Substitutions in a minibinder against an SH2 domain-containing protein

The starting design is a 65-residue minibinder that rests mainly through its second and fourth helices on the target, an SH2 domain-containing protein from Poeciliinae. Every structure and every effect on binding described here comes from computation, not from experiment.

Target sequence, possibly a single domain: METEGAAVRSIYYGRIGSKVTEKLLEMFGRDGSFLLRDSETVPGAYCLCVRKAPFVHTYRLERDGGGWYLQDLRGRLLRFGTVESLINHYRSHPTCHQGVAPLSIPLDRAMVPSNWIQGLVYMEMNGGSSQSGQ

Starting binder sequence: MKAEEYIEIIKELQSPEDISAFVLKRKNEIPKEDLEIIFNYMEGAPDSSEGWFSVAKFLKKELLR

Structure prediction before any mutation:
Amino acid sequence: METEGAAVRSIYYGRIGSKVTEKLLEMFGRDGSFLLRDSETVPGAYCLCVRKAPFVHTYRLERDGGGWYLQDLRGRLLRFGTVESLINHYRSHPTCHQGVAPLSIPLDRAMVPSNWIQGLVYMEMNGGSSQSGQ
Amino acid sequence: MKAEEYIEIIKELQSPEDISAFVLKRKNEIPKEDLEIIFNYMEGAPDSSEGWFSVAKFLKKELLR
């Protein structure tokens, strides 16, 4: 993600996991809010996560020799030279791409206090315990 | 049908909406103890099925409180 522009870097949260992602989108987002994170299961892959109540939709973002693409569960794969162009495409054509929730509002990291992120990641690493101080 | 058989069917579904519709349609057929097994499994393996954690969390709230 370092090679991407500021628009992509501002929504890249690193290795936060799915539980933290849901809390961030719930607390700081709304329907159509989206972010990028590391995949929990595929090294070198990422996840594009989109809030569309009542769910958070997660799409694996991968790269091959032809470019960046969302792992397609159905239909054809579109490939893009940058993650930014991929995101711009799906933001501009939400009804043309079955199975991708609308990408309306980037959840900018600047809107999220970094101590909130660190605290949530810490709690998930400790098995999802409450902040009871244990 | 056992919890493990439902899980195998859910693996073939492509979206949180499809999964939730499948389970909700059968909520009176599946014992609550089996629902707990299904949803705990889904929460523990959120990776390959495009956001199982989100839909399992939702269904637990709707069906198990």

Target F55 is central to the modelled interface, surrounded by binder P16, E17, S20, V55 and F58. Binder E17 also forms a salt bridge with target K52 and a hydrogen bond with target H57. In helix 4, F53 lies against target K19 and E22, S54 hydrogen-bonds to target E22 and the V56 backbone, and K57 pairs with target E22. Each round alters the best design so far, called the parent sequence.

Round 1. P46I replaces a binder loop proline that only grazes target E40. The variant is annotated as affinity-preserving in the prediction, and the parent sequence stays. I46 rests against target T41, a contact that apparently brings no net advantage.

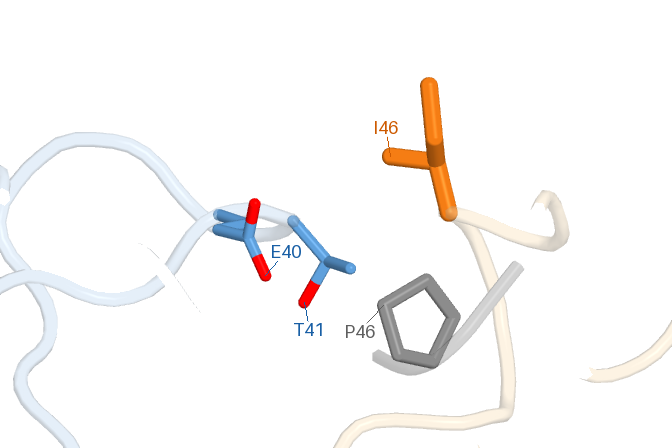
P46I near target E40 and T41, with the old binder laid onto the new pose (old side chain gray, new orange, target residues blue). Here and below, any dashes link polar atoms that lie close in one sampled model; a bond that most other predictions lack is treated as absent in the text.

Round 2. S20F/D47Q changes a helix 2 serine lying against target F55 and a loop aspartate that brushes target T41. Predicted affinity is far lower than for the parent sequence, and the pair is dropped. No reliable binding arrangement emerges. Crowding at target F55 or loss of the loop charge could be responsible.

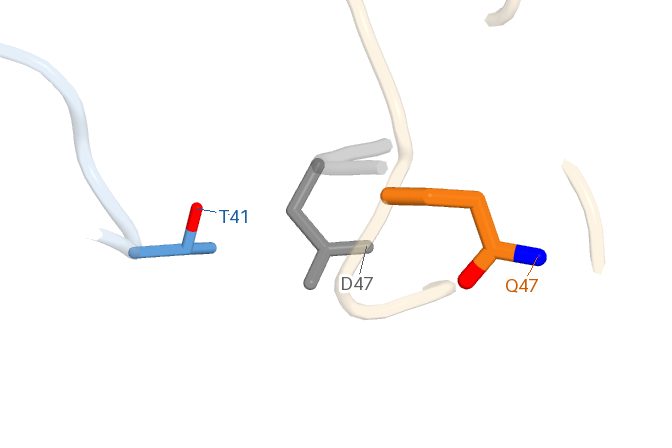
D47Q near target T41, with the variant laid onto the earlier design's pose.

Round 3. F53Y adds a hydroxyl to the helix 4 ring that sits against target K19 and E22. Computed affinity turns out essentially unchanged, so the parent sequence stands. Y53 keeps both partners, and binder E50 now meets target T41. The shared aromatic ring probably does the packing.

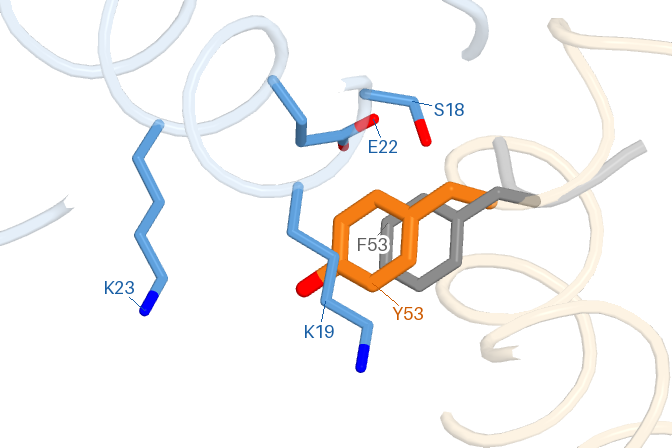
F53Y beside target S18, K19, E22 and K23.

Round 4. E17S/F58Y alters the glutamate that engages target K52, F55 and H57, and the phenylalanine covering target P54 and F55. From what the model says, the pair likely diminishes binding, and it is discarded. The binder cannot be placed with confidence. Serine cannot form the salt bridge, a plausible cost, although neither substitution is isolated.

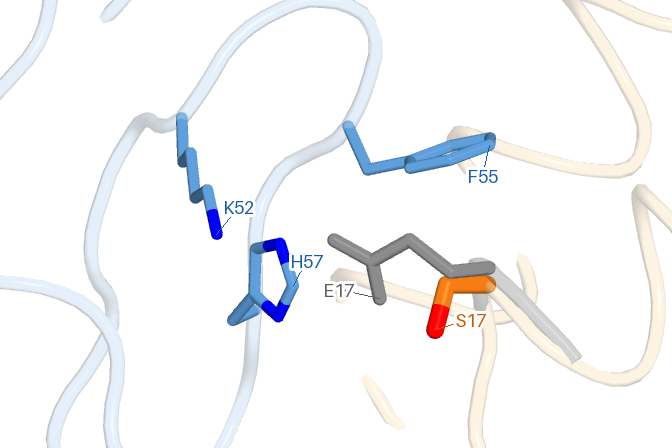
E17S near target K52, F55 and H57, with the variant laid onto the earlier design's pose.

Round 5. E50P replaces a loop glutamate in marginal contact with target T58 and R60. It can be thought of as a predicted upgrade to binding, and it enters the parent sequence. P50 makes a main-chain hydrogen bond with the target T58 backbone. Nearby, binder P46 meets target E40, and binder D47 hydrogen-bonds to target S39 and the T41 backbone. Proline restricts backbone rotation and may hold the loop in a shape that fits this surface.

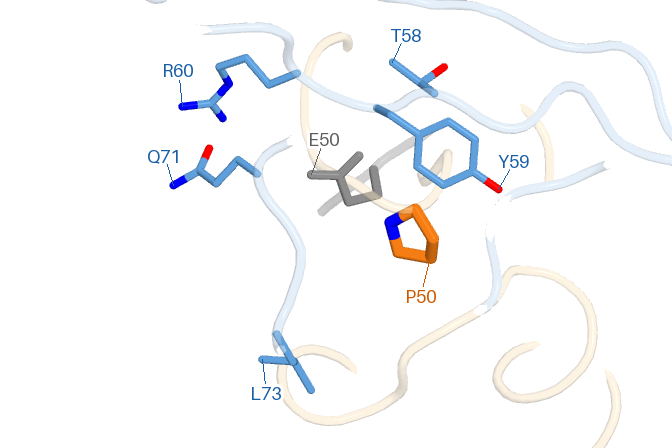
E50P among target T58, Y59, R60, Q71 and L73.

Round 6. G51Y puts a ring on a loop glycine that skims target V56 and T58. The model annotates the variant as strongly affinity-lowering, and glycine stays. No dependable complex is found, perhaps because a bulky side chain has no room so near the target strand.

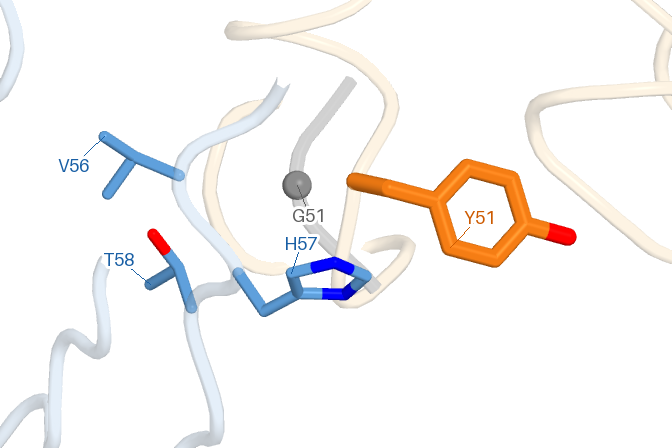
G51Y beside target V56, H57 and T58.

Round 7. G51S gives the same glycine, next to target V56 and T58, a small polar side chain. Against the parent sequence, modelled affinity is lower, and serine is not kept. S51 hydrogen-bonds to the backbones of target V56 and T58 and touches target H57, but binder S49 and P50 lose their bonds to target T58. Glycine's small size or conformational freedom seems necessary to seat the loop.

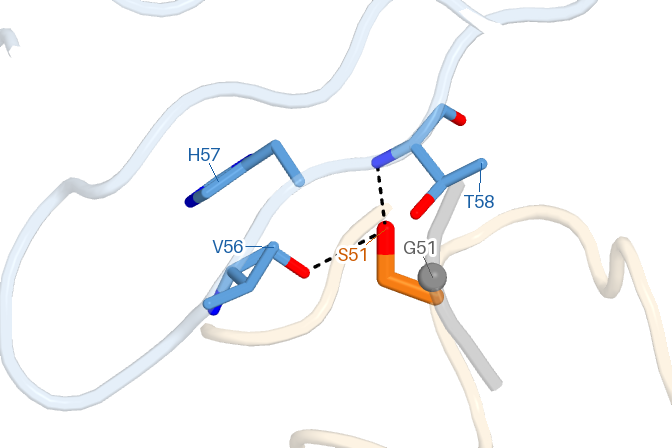
G51S beside target V56, H57 and T58.

Round 8. D47T replaces an aspartate that now forms a salt bridge with target R37, hydrogen-bonds along target S39, E40 and T41, and contacts target C47. Predicted affinity turns out much lower, so aspartate remains. The variant has no trustworthy placement. A neutral, branched threonine probably cannot replace a carboxylate among an arginine and several hydrogen-bond donors.

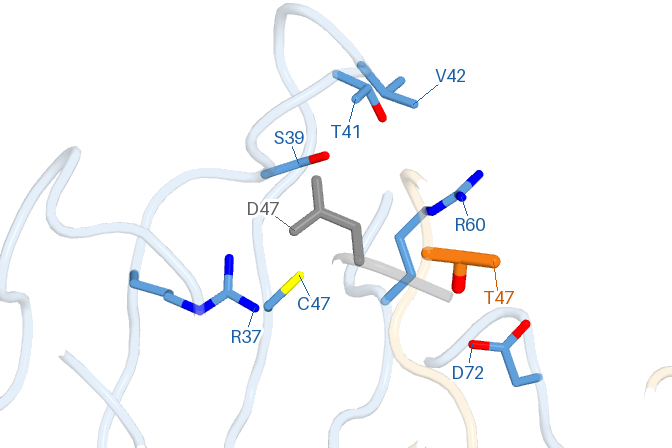
D47T among target R37, S39, T41, V42, C47, R60 and D72.

Round 9. F53Q exchanges the ring lying on target S18, K19 and E22 for a flexible amide. According to the model, this likely diminishes binding, and it is set aside. Q53 holds no lasting target contact, and the binder sits differently, suggesting that the ring helps position it on the target helix.

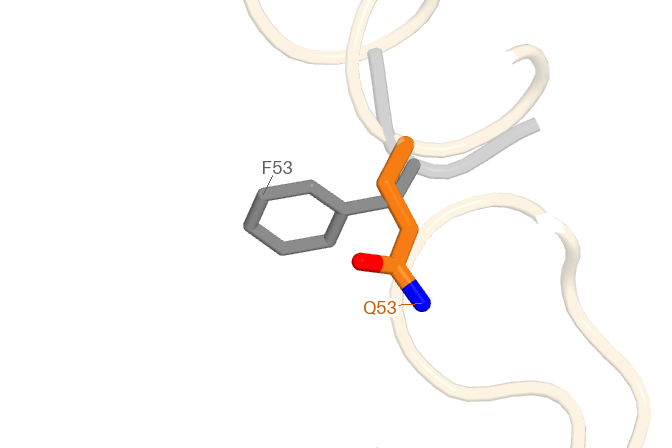
F53Q, with the old binder laid onto the new pose and no target residue close enough to draw.

Round 10. S54A removes the hydroxyl from a helix 4 serine bonded to target E22 and the V56 backbone. This amounts to a large predicted downgrade and is not adopted. The binding geometry becomes uncertain, plausibly because alanine has no side-chain hydrogen bond to offer.

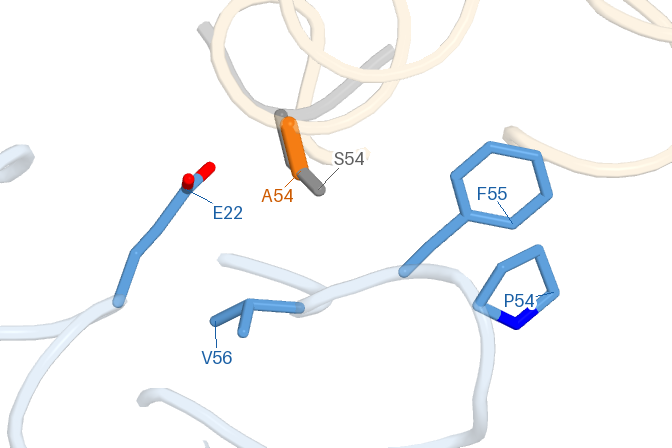
S54A near target E22, P54, F55 and V56.

Round 11. D18E lengthens an acidic helix 2 residue that has no persistent target contact. The variant is annotated as affinity-enhancing by the model and becomes the parent sequence. E18 also stays clear of the target. Binder D47 gains a backbone hydrogen bond to target R37 and a salt bridge with target R60, while giving up its packing against target E40 and its bond to the target T41 backbone. The contacts do not explain how position 18 produces this shift.

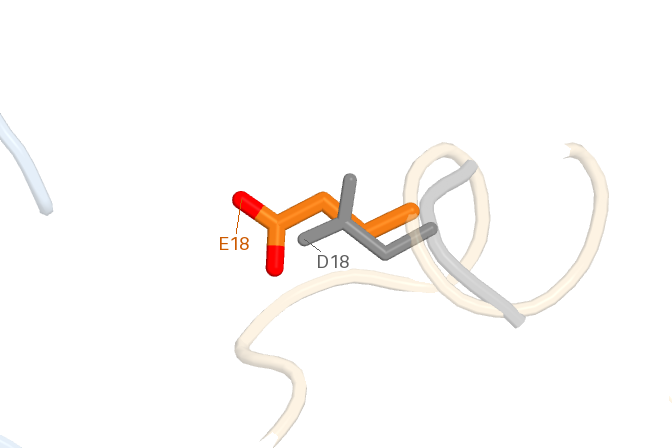
D18E, with no target residue close enough to draw.

Round 12. S48D/P50I changes a loop serine that lightly touches target S18 and T58, and the proline bonded to the target T58 backbone. Expected affinity is lower than that of the parent sequence, which is retained. I50 keeps the backbone bond. D48 bonds to target S39, E40 and T41 and pairs with target R60, while binder D47 loses its bonds to target S39 and E40. The two aspartates may compete for one site, though losing proline could also matter.

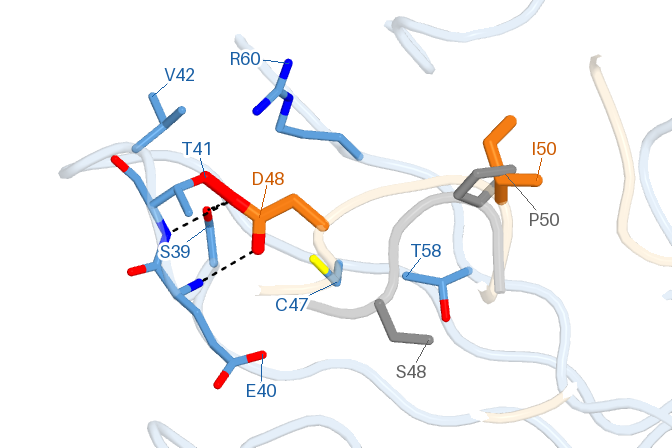
S48D/P50I near target S39, E40, T41, C47, T58 and R60, with the old binder laid onto the new pose.

Round 13. P50F replaces only that proline, the main-chain partner of target T58. Computed affinity turns out lower, and proline stays. F50 preserves the bond and reaches target Y59 and D72, but binder D47 loses its backbone bond to target R37 and binder S49 its bond to target T58. Loop shape appears to matter more here than added hydrophobic surface.

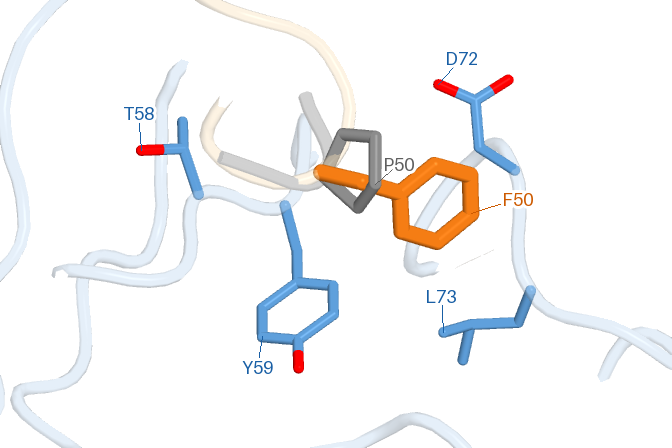
P50F beside target T58, Y59, D72 and L73.

Round 14. F53V places a short, branched side chain where the ring meets target S18, K19 and E22. From what the model says, it likely diminishes binding greatly, and it is rejected. No well-defined complex results. Hydrophobicity alone seems insufficient, since valine lacks the reach and flat face of a ring.

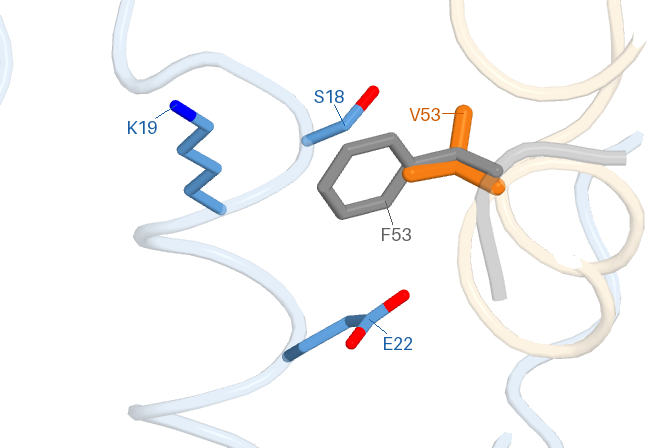
F53V near target S18, K19 and E22, with the variant laid onto the earlier design's pose.

Round 15. S54N/K57R alters the serine that contacts target F55 and bonds to the V56 backbone, and the lysine paired with target E22. The pair is best thought of as a large downgrade in predicted binding and is dropped. Both new residues keep those interactions, and N54 also engages target E22. Binder D47, however, trades its backbone bond to target R37 and its bridge to R60 for contacts with target E40 and T41. Larger side chains may displace the binder, but neither can be singled out.

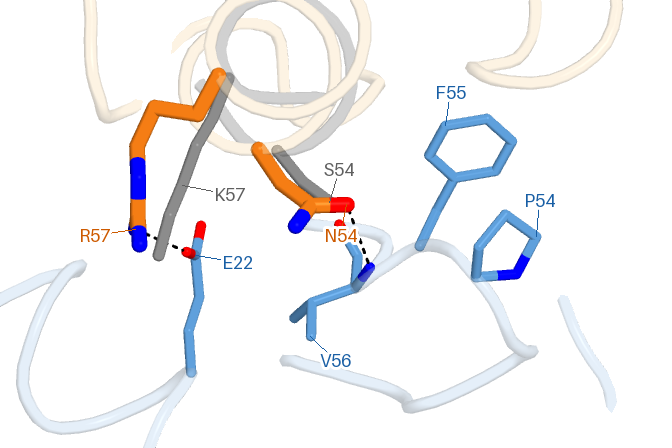
S54N/K57R near target E22, P54, F55 and V56.

Round 16. F53Y/F58Y adds hydroxyls to two helix 4 rings, the first on target S18, K19 and E22, the second on target P54 and F55. The prediction annotates the variant as affinity-enhancing, and both substitutions join the parent sequence. Y53 lies on target K19 and E22, and Y58 on target P54 and F55, so no new contact explains the gain. F53Y alone is neutral in an earlier background and F58Y is untested alone, so the credit belongs to the pair.

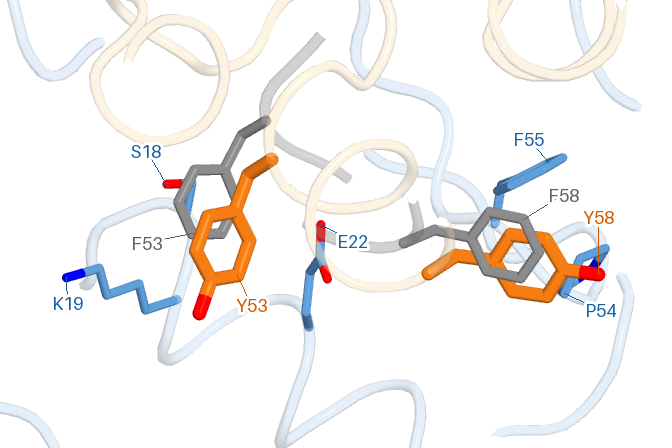
F53Y/F58Y beside target S18, K19, E22, P54 and F55.

Round 17. S48A removes the hydroxyl of the loop serine at the fringe of target S18 and T58. Relative to the parent sequence, predicted affinity is lower, and serine is retained. A48 only brushes target T58. Binder D47 again shifts from target R37 and R60 toward E40 and T41, and binder S54 loses its backbone bond to target E22. Serine may therefore support the loop's geometry despite making little direct contact.

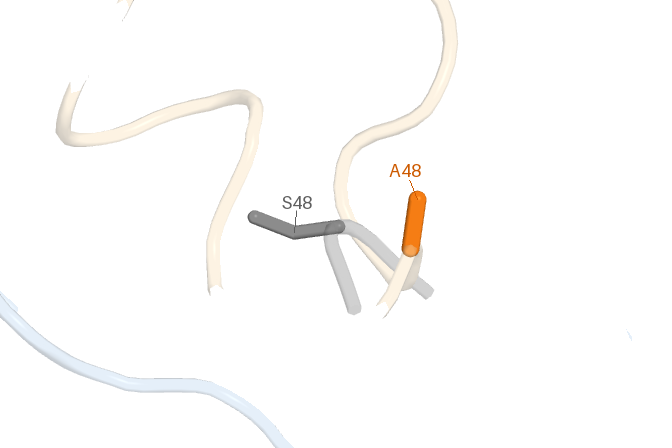
S48A, with the old binder laid onto the new pose and no target residue close enough to draw.

Round 18. S20A/G51S changes the serine against target F55 and the glycine bordering target V56 and T58. Modelled affinity turns out far lower, and neither substitution is kept. A20 scarcely reaches target F55, while S51 again bonds to the target V56 and T58 backbones. Binder E17 loses its bond to target H57, and binder D47 its backbone bond to target R37. The penalty exceeds that of G51S alone, hinting at a cost from S20A, though the parent sequences differ.

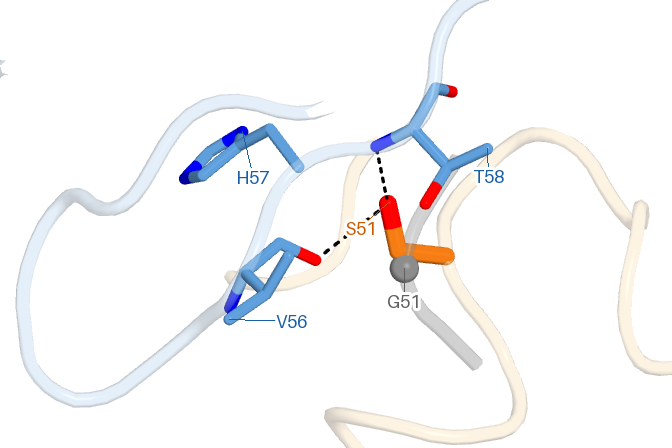
G51S beside target V56, H57 and T58.

The best design overall carries D18E/E50P/F53Y/F58Y. It has a confidently modelled interface and is predicted to bind far better than the starting design.

Final binder sequence: MKAEEYIEIIKELQSPEEISAFVLKRKNEIPKEDLEIIFNYMEGAPDSSPGWYSVAKYLKKELLR

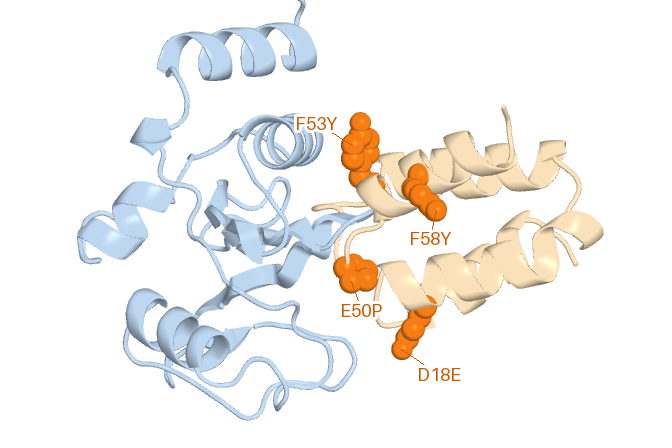
The final complex, with the target pale blue, the binder pale orange and side chains that differ from the start as orange spheres.

The predictions favor a binder that encloses target F55 while covering the neighboring target helix. Binder P16, E17, S20, V55 and Y58 supply the enclosure, with acidic E17 also engaging target K52 and H57. Binder position 53 calls for an aromatic ring against target K19 and E22, and tyrosines at both 53 and 58 fare best. Position 54 favors a small hydrogen-bonding serine beside target V56.

The predictions also favor a closely fitted binder loop: aspartate at 47 facing target R37, S39 and R60, serine at 48, S49 and P50 bonded to the target T58 backbone, and glycine at 51. Glutamate at binder position 18 helps without a direct contact. The changes to avoid are removing the charge at 47, the ring at 53 or the hydroxyl at 48 or 54, putting a bulky hydrophobic residue at 50, and adding a side chain at 51. New contacts at 50 or 51 are not expected to improve binding when they cost the loop its existing hydrogen bonds.